Researcher: The target is a YkgJ family cysteine cluster protein from a Thermoprotei archaeon. Its sequence: MQIKVSKNIRKIKFRCVKCGNCCKAFLYEKWRLELYRNEVEYLEKIGYKDFYYQRSGSFFMRTSSHGCYFLQGNRCQLILRHKWYPWNCSLFPLQLVKTAEIIEIRLNPAAEDICNGIGYGKYLNNRIREIINQVKYFMTYGEPDIYGRRFYSRKDE

The binder is a nanobody, with both chains numbered sequentially rather than by an antibody scheme. It starts as: EVQLLESGGGLVQPGGSLRLSCAASGRTFSLVRQGWFRQAPGKGREFVATITILNGRTYYGDSVKGRFTISRDNSKNTAYLQMNSLRAEDTAVYYCAASRRFAGRDFSESVYNYWGQGTQVTVSS

A model of the two together, with the target as the first chain:
Amino acid sequence: MQIKVSKNIRKIKFRCVKCGNCCKAFLYEKWRLELYRNEVEYLEKIGYKDFYYQRSGSFFMRTSSHGCYFLQGNRCQLILRHKWYPWNCSLFPLQLVKTAEIIEIRLNPAAEDICNGIGYGKYLNNRIREIINQVKYFMTYGEPDIYGRRFYSRKDE
Amino acid sequence: EVQLLESGGGLVQPGGSLRLSCAASGRTFSLVRQGWFRQAPGKGREFVATITILNGRTYYGDSVKGRFTISRDNSKNTAYLQMNSLRAEDTAVYYCAASRRFAGRDFSESVYNYWGQGTQVTVSS
Repeated sequence: MQIKVSKNIRKIKFRCVKCGNCCKAFLYEKWRLELYRNEVEYLEKIGYKDFYYQRSGSFFMRTSSHGCYFLQGNRCQLILRHKWYPWNCSLFPLQLVKTAEIIEIRLNPAAEDICNGIGYGKYLNNRIREIINQVKYFMTYGEPDIYGRRFYSRKDE
Repeated sequence: EVQLLESGGGLVQPGGSLRLSCAASGRTFSLVRQGWFRQAPGKGREFVATITILNGRTYYGDSVKGRFTISRDNSKNTAYLQMNSLRAEDTAVYYCAASRRFAGRDFSESVYNYWGQGTQVTVSS
């Protein structure tokens, strides 16, 4: 399996401005936030329940008419209380698109429609490098690294 | 479903202005874009402008950039196209369009799910 980086995403600037809009994107398309089993187990271990549903053997974050289960007042409660969030959330404004032979890193098509931080801050070069390392870990172990992975700088900046 | 109703078209002299309106009604909850296309006689539909509903970003076709302004009144589900410094080349049927689909900077017709009936704009001396 090979890792591919989509053309021109290195020319995009991004800084999270905490608008909360990515946590509401579910309201506008058939988005489902996939959770990995080890992420579900971690969240259950630290005391949460009823935050996910299952479909066709996969786990997905629950949502409401207001967005993600953990969204309160435009703030993700997982980040606020635990300095942690699911791998698929940490990829935004990028996403992974998987085939049998390739994992492609590309811009999430919703990013420019919903994210107020697109066009500001730093180019995505370092973030892409970090995501490549995370994908390599996933390819080796079949699950994201929930304890040793580096969260992107905006969480503590 | 979603219905789009255009108004504000008409006849105007070169250099003049018009403001088009597009009211969206029906199941508008999950719309993510409204915009405008135009079609001159014998030509294909051309992208004019779009506005993203959630964060208000605006995008313009090269031929209208700097002369046209798109805006939206979220309380009325209505998009507006302010057309200034009109030229004979702006003569066309203007179609309101809307989409439920996130598409980045793809402004092709296929991105837009819903279309109005069109309103004629004629720029003639």

Where is the site?

Modeller: It centers on target residues L107 to I118, a stretch of strand, loop and short helix, with neighbors including I12, N21, Y28 and E29. All structures and binding changes here are computed from modelled interfaces, not measured.

Researcher: Each mutant is made from, and compared with, the best design so far, the reference. What does A103G in CDR3 do?

Modeller: Predicted binding is improved, and this becomes the reference. The starting nanobody has no reliable placement, whereas this one settles with G103 grazing target P109 and D113. Such light contact doesn't explain the gain; glycine may help this version of the loop adjust.

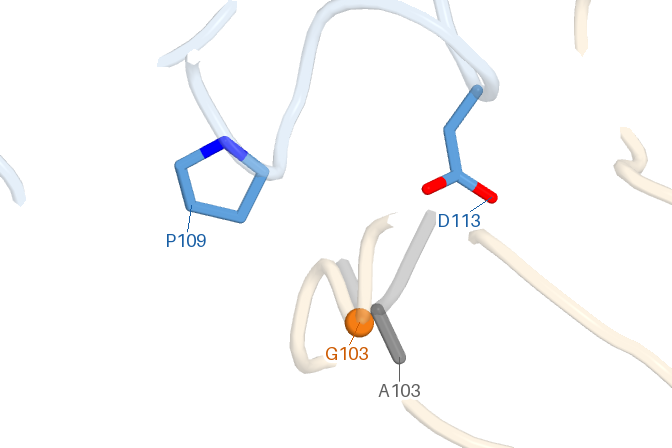
Binder swap A103G near target P109 and D113, with the old side chain gray, the new one orange and target residues blue. In every panel, a dashed line is a polar contact in that particular model; only those that persist from model to model count as bonds in the text.

Researcher: What about T52V, R100I and G103A together?

Modeller: Predicted binding is essentially unchanged, so the reference stays. Binder V52 rests on target D113 as threonine does, and position 100 shifts its faint contact from target Y28 and E29 to K30 and W31. Binder A103 and G104 gain backbone hydrogen bonds to target D113. Perhaps offsetting these, binder R33 loses its packing there, while R57 and Y59 lose hydrogen bonds to target I118 and E112, respectively.

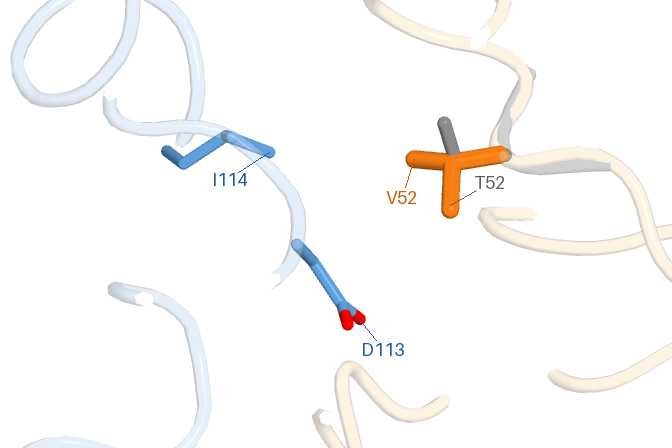
T52V beside target D113 and I114, with the old binder laid onto the new pose.

Researcher: And T52S alone, in CDR2?

Modeller: It leaves predicted binding about the same and isn't kept. Serine retains the packing on target D113 and adds a hydrogen bond to it, so an extra bond need not bring a net gain.

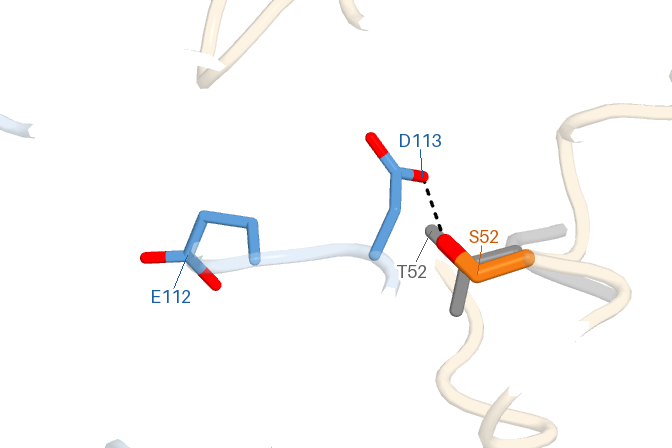
T52S beside target E112 and D113.

Researcher: How do L31I, L54T and R100Q fare?

Modeller: Predicted binding is greatly reduced, with no dependable pose. In the reference, binder L54 lies against target Y28 and I114, while binder L31 and R100 only brush the area around Y28. Smaller, more polar threonine may spoil that hydrophobic contact, though the swaps aren't separated.

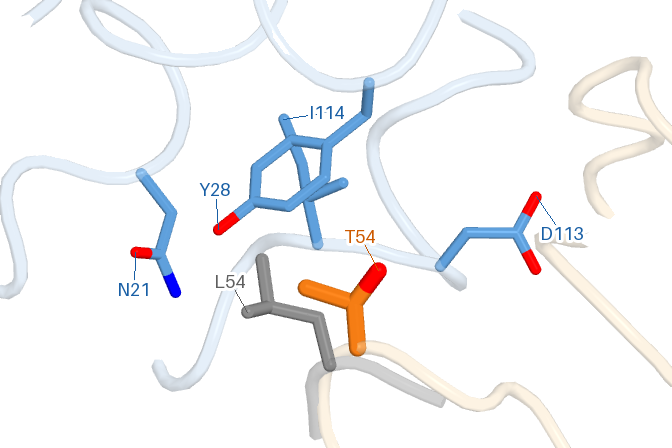
L54T among target N21, Y28, D113 and I114.

Researcher: What happens with R57V, F102H and G103F?

Modeller: They are computed to be strongly unfavorable, and placement becomes uncertain. Valine cannot reproduce binder R57's hydrogen bond to the backbone of target I118. Histidine is more polar than binder F102, which covers a patch including target Y28, P109 and I114, and F103 adds considerable bulk. Any of these could contribute.

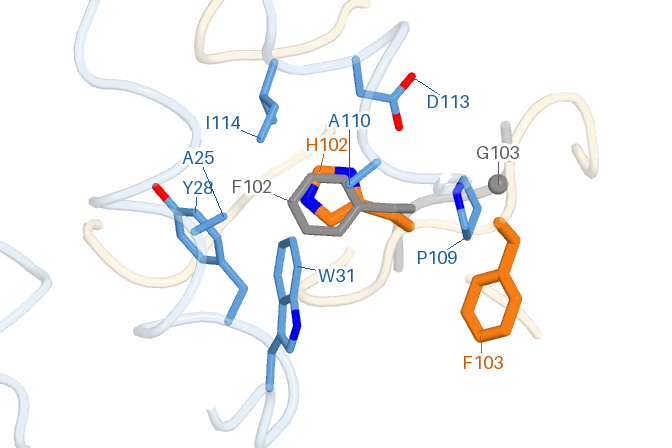
F102H and G103F near target Y28, P109, D113 and I114.

Researcher: And S30N, R100S and R101W?

Modeller: Predicted binding is reduced, and no clear pose emerges. The original binder residues only skim target Y28 or E29, so their contacts don't account for the decline.

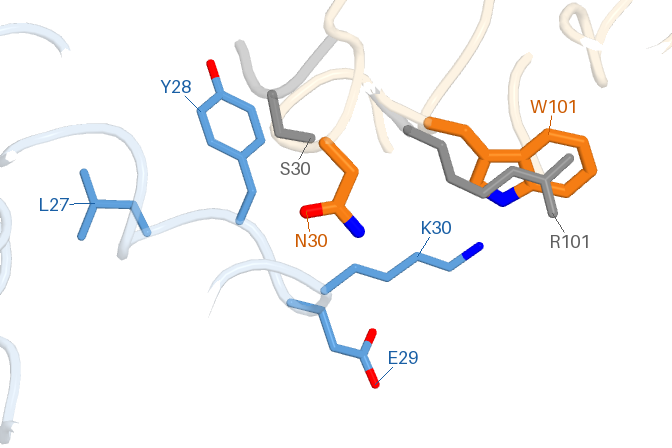
R101W and S30N near target L27, Y28, E29 and K30.

Researcher: What of L54I, R101G and G104D?

Modeller: This mutant is computed to be highly unfavorable and cannot be placed reliably. In the reference, binder L54 contacts target Y28 and I114, binder R101 grazes target E29, and binder G104 shares a backbone hydrogen bond with target P109. Removing a positive charge and adding a negative one may suit this acidic site poorly, though altered shape could also matter.

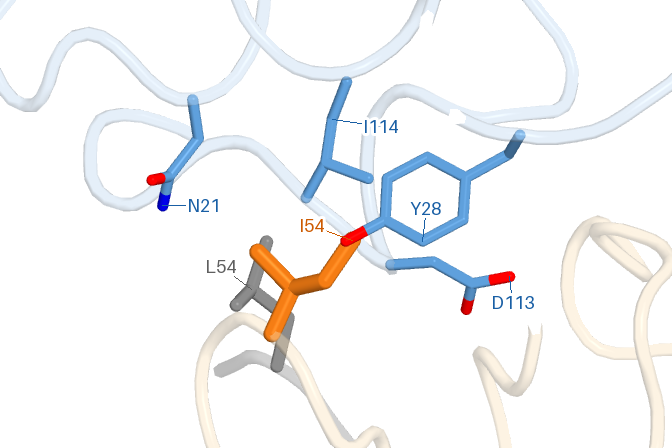
L54I among target N21, Y28, D113 and I114.

Researcher: What does F102Y do by itself?

Modeller: Predicted binding is reduced, with the pose unresolved. Binder F102 lies across target A25, Y28, E29, P109, A110, D113 and I114, and its backbone hydrogen-bonds to E29. Tyrosine adds only a hydroxyl, which may be hard to accommodate in this reference's arrangement.

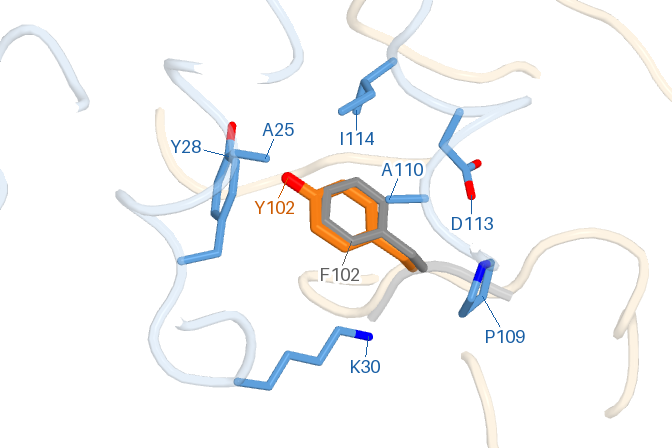
F102Y near target A25, Y28, P109 and I114.

Researcher: And Q34M, in CDR1?

Modeller: The swap is computed to be unfavorable, and the binder has no settled position. Its Q34 makes no lasting target contact, so the cause may be indirect, perhaps altered support for the loops.

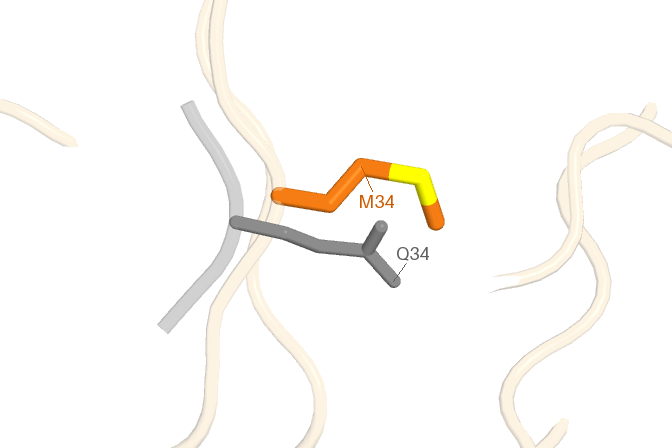
Q34M, with no target residue close enough to draw.

Researcher: How about R33Y, Y59N and F102Q?

Modeller: Predicted binding is sharply reduced, without a trustworthy pose. Tyrosine cannot replace binder R33's salt bridge to target D113. Asparagine may be too short for binder Y59's hydrogen bond to target E112, and glutamine lacks binder F102's broad aromatic face. Their separate costs are unknown.

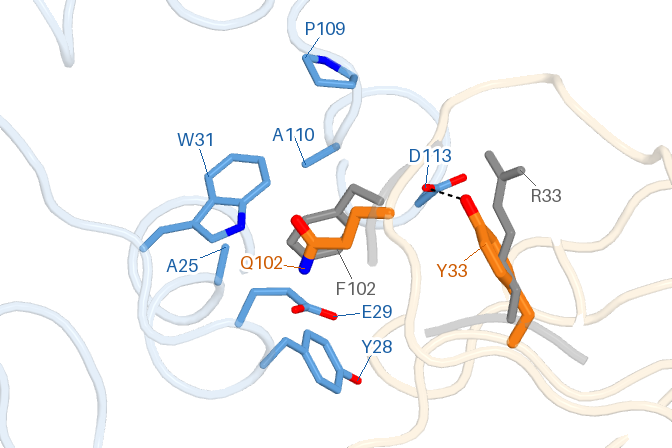
F102Q and R33Y near target Y28, E29, P109 and D113.

Researcher: What about N55I, Y59R and F102Y?

Modeller: Predicted binding is greatly improved, and all three enter the reference. In CDR2, position 55 trades hydrogen bonds to the backbone of target E112 and C115 for packing that extends beyond D113 and I114 to N116. Binder R59 replaces a hydrogen bond to target E112 with a salt bridge. Binder Y102 keeps target P109, A110, D113 and I114 but leaves A25, Y28 and E29. Since F102Y alone is unfavorable, the CDR2 swaps probably supply the gain or help tyrosine fit.

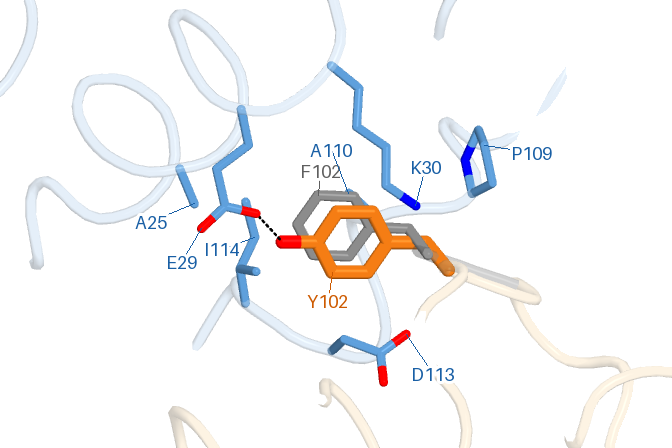
F102Y near target P109, A110, D113 and I114.

Researcher: What do V32T, R59I and G103K do?

Modeller: They are computed to be unfavorable. Binder I59 cannot keep the salt bridge to target E112, and binder R57 stops packing on that glutamate. Binder T32 and K103 merely graze target D113 and P109, respectively, making the losses at E112 the likeliest explanation.

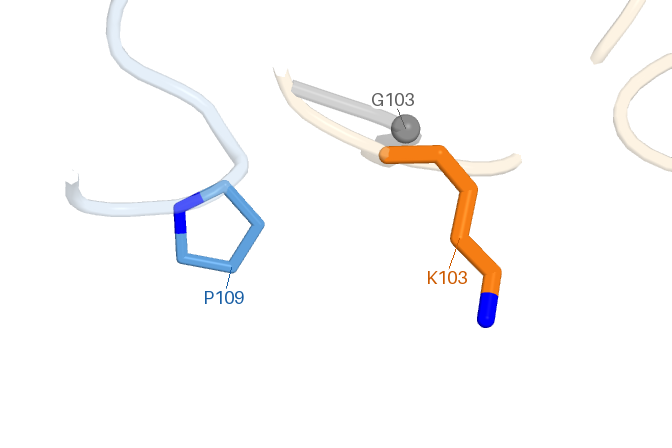
G103K beside target P109.

Researcher: And G104A alone?

Modeller: Predicted binding is greatly reduced. The backbone hydrogen bond to target P109 disappears, leaving alanine in faint contact with P109, E112 and D113. Binder G103 gains a backbone bond to target D113, but binder R33 loses its packing there. The added methyl seems to displace the loop in this sequence context.

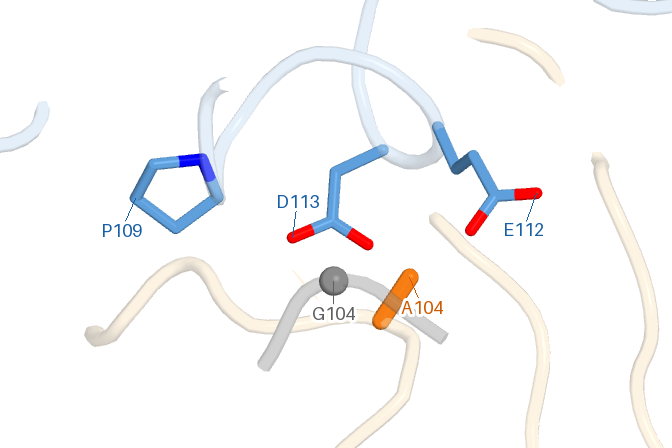
G104A near target P109, E112 and D113.

Researcher: How do R57V, R59N and R105I compare?

Modeller: The combination is computed to be very unfavorable, with no convincing pose. All three binder arginines engage target E112 in the reference. R59 and R105 form salt bridges, while R57 hydrogen-bonds to its backbone and to those of target C115 and I118. Binder R105 also lies against target I12 and L107. Shorter, neutral replacements presumably cannot sustain this network.

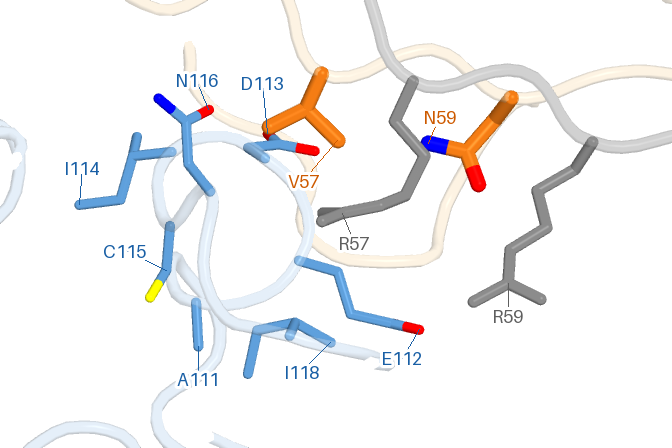
R57V and R59N near target E112, C115, N116 and I118.

Researcher: What comes of T52S, I55L and G104L?

Modeller: Predicted binding is heavily reduced. Binder S52 and L55 preserve the earlier packing, with L55 also reaching target C115. However, the backbone bond to target P109 moves from binder position 104 to 103, and both backbones now bond to target D113. Binder R33 loses its salt bridge and packing there, and binder R57 its packing on target E112. The rearrangement may cost more than the new bonds return.

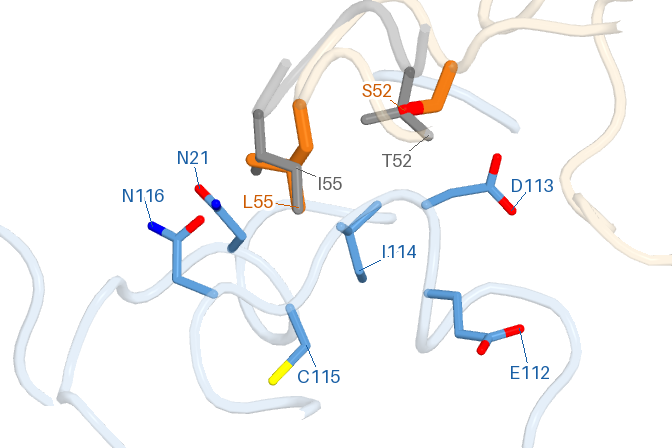
I55L and T52S near target D113, I114, C115 and N116.

Researcher: And T52S, G103A and G104A?

Modeller: Predicted binding is improved, making this the reference. Binder S52 adds a hydrogen bond to target D113. Binder A103 only brushes target P109, while A104 keeps the backbone bond to it, although binder R57 loses packing on target E112. Alone, T52S is neutral in an earlier reference and G104A strongly unfavorable, so the swaps appear interdependent. Perhaps adjacent alanines favor a loop shape that preserves the bond.

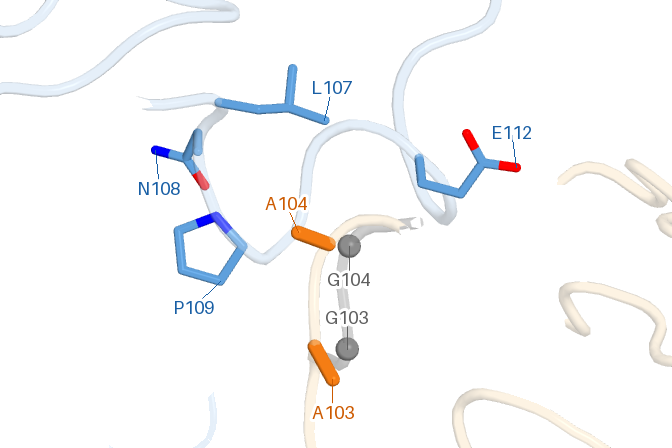
G104A and G103A near target L107, N108, P109 and E112.

Researcher: What does R57H do?

Modeller: It is computed to be strongly unfavorable, and the binder's placement becomes unreliable. Binder R57 hydrogen-bonds to the backbone of target E112, C115 and I118 and rests against I118. Histidine, shorter and mostly neutral, probably cannot span those acceptors.

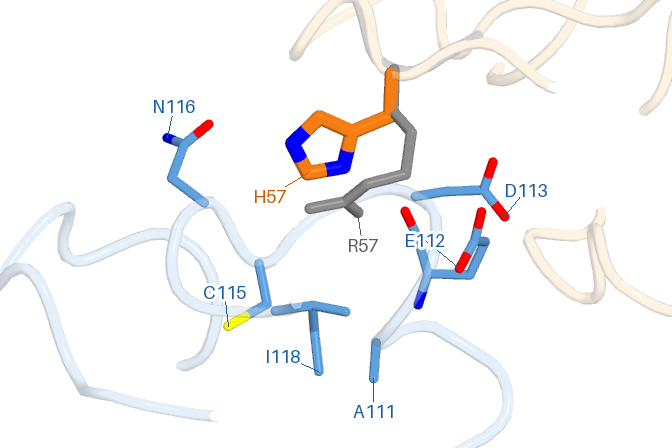
R57H near target E112, C115 and I118, with the mutant laid onto the earlier design's pose.

Researcher: Which design is best overall?

Modeller: The one carrying T52S, N55I, Y59R, F102Y and G104A, with position 103 back at alanine. Its predicted binding is greatly improved over the start, and its interface is modelled with confidence: EVQLLESGGGLVQPGGSLRLSCAASGRTFSLVRQGWFRQAPGKGREFVATISILIGRTRYGDSVKGRFTISRDNSKNTAYLQMNSLRAEDTAVYYCAASRRYAARDFSESVYNYWGQGTQVTVSS

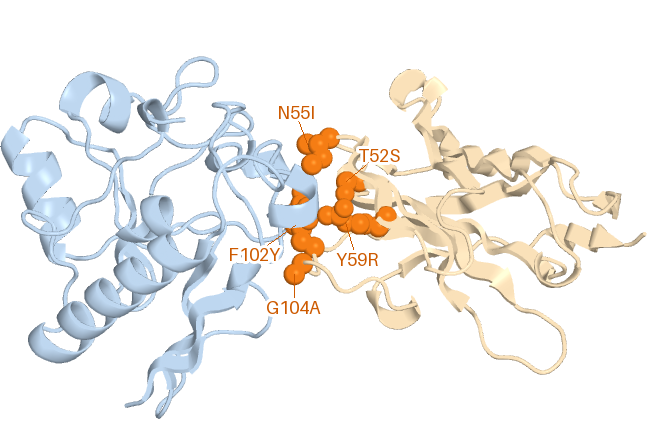
The final complex, with the target pale blue, the binder pale orange and side chains differing from the start as orange spheres.

Researcher: What does this target want from a binder?

Modeller: The predictions favor long, positive side chains around target E112 and D113: binder R33 pairs with D113, R59 and R105 pair with E112, and R57 reaches the nearby backbone. Of these arginines, only R57 is tested by a single swap.

They also favor hydrophobic cover for target I114 from binder L54 and I55, plus an aromatic ring at binder 102 over target P109, A110 and I114. Binder F107 adds packing on target E112. Small side chains suit binder 52, beside target D113, and binder 103 and 104, provided the backbone of 104 still bonds to target P109.

The predictions argue against stripping out those arginines, putting bulk or charge at binder 103 or 104, or assuming that a residue without target contacts, such as binder Q34, is free to change. They also favor judging swaps in context: F102Y and G104A are each unfavorable alone, yet both belong to the best design.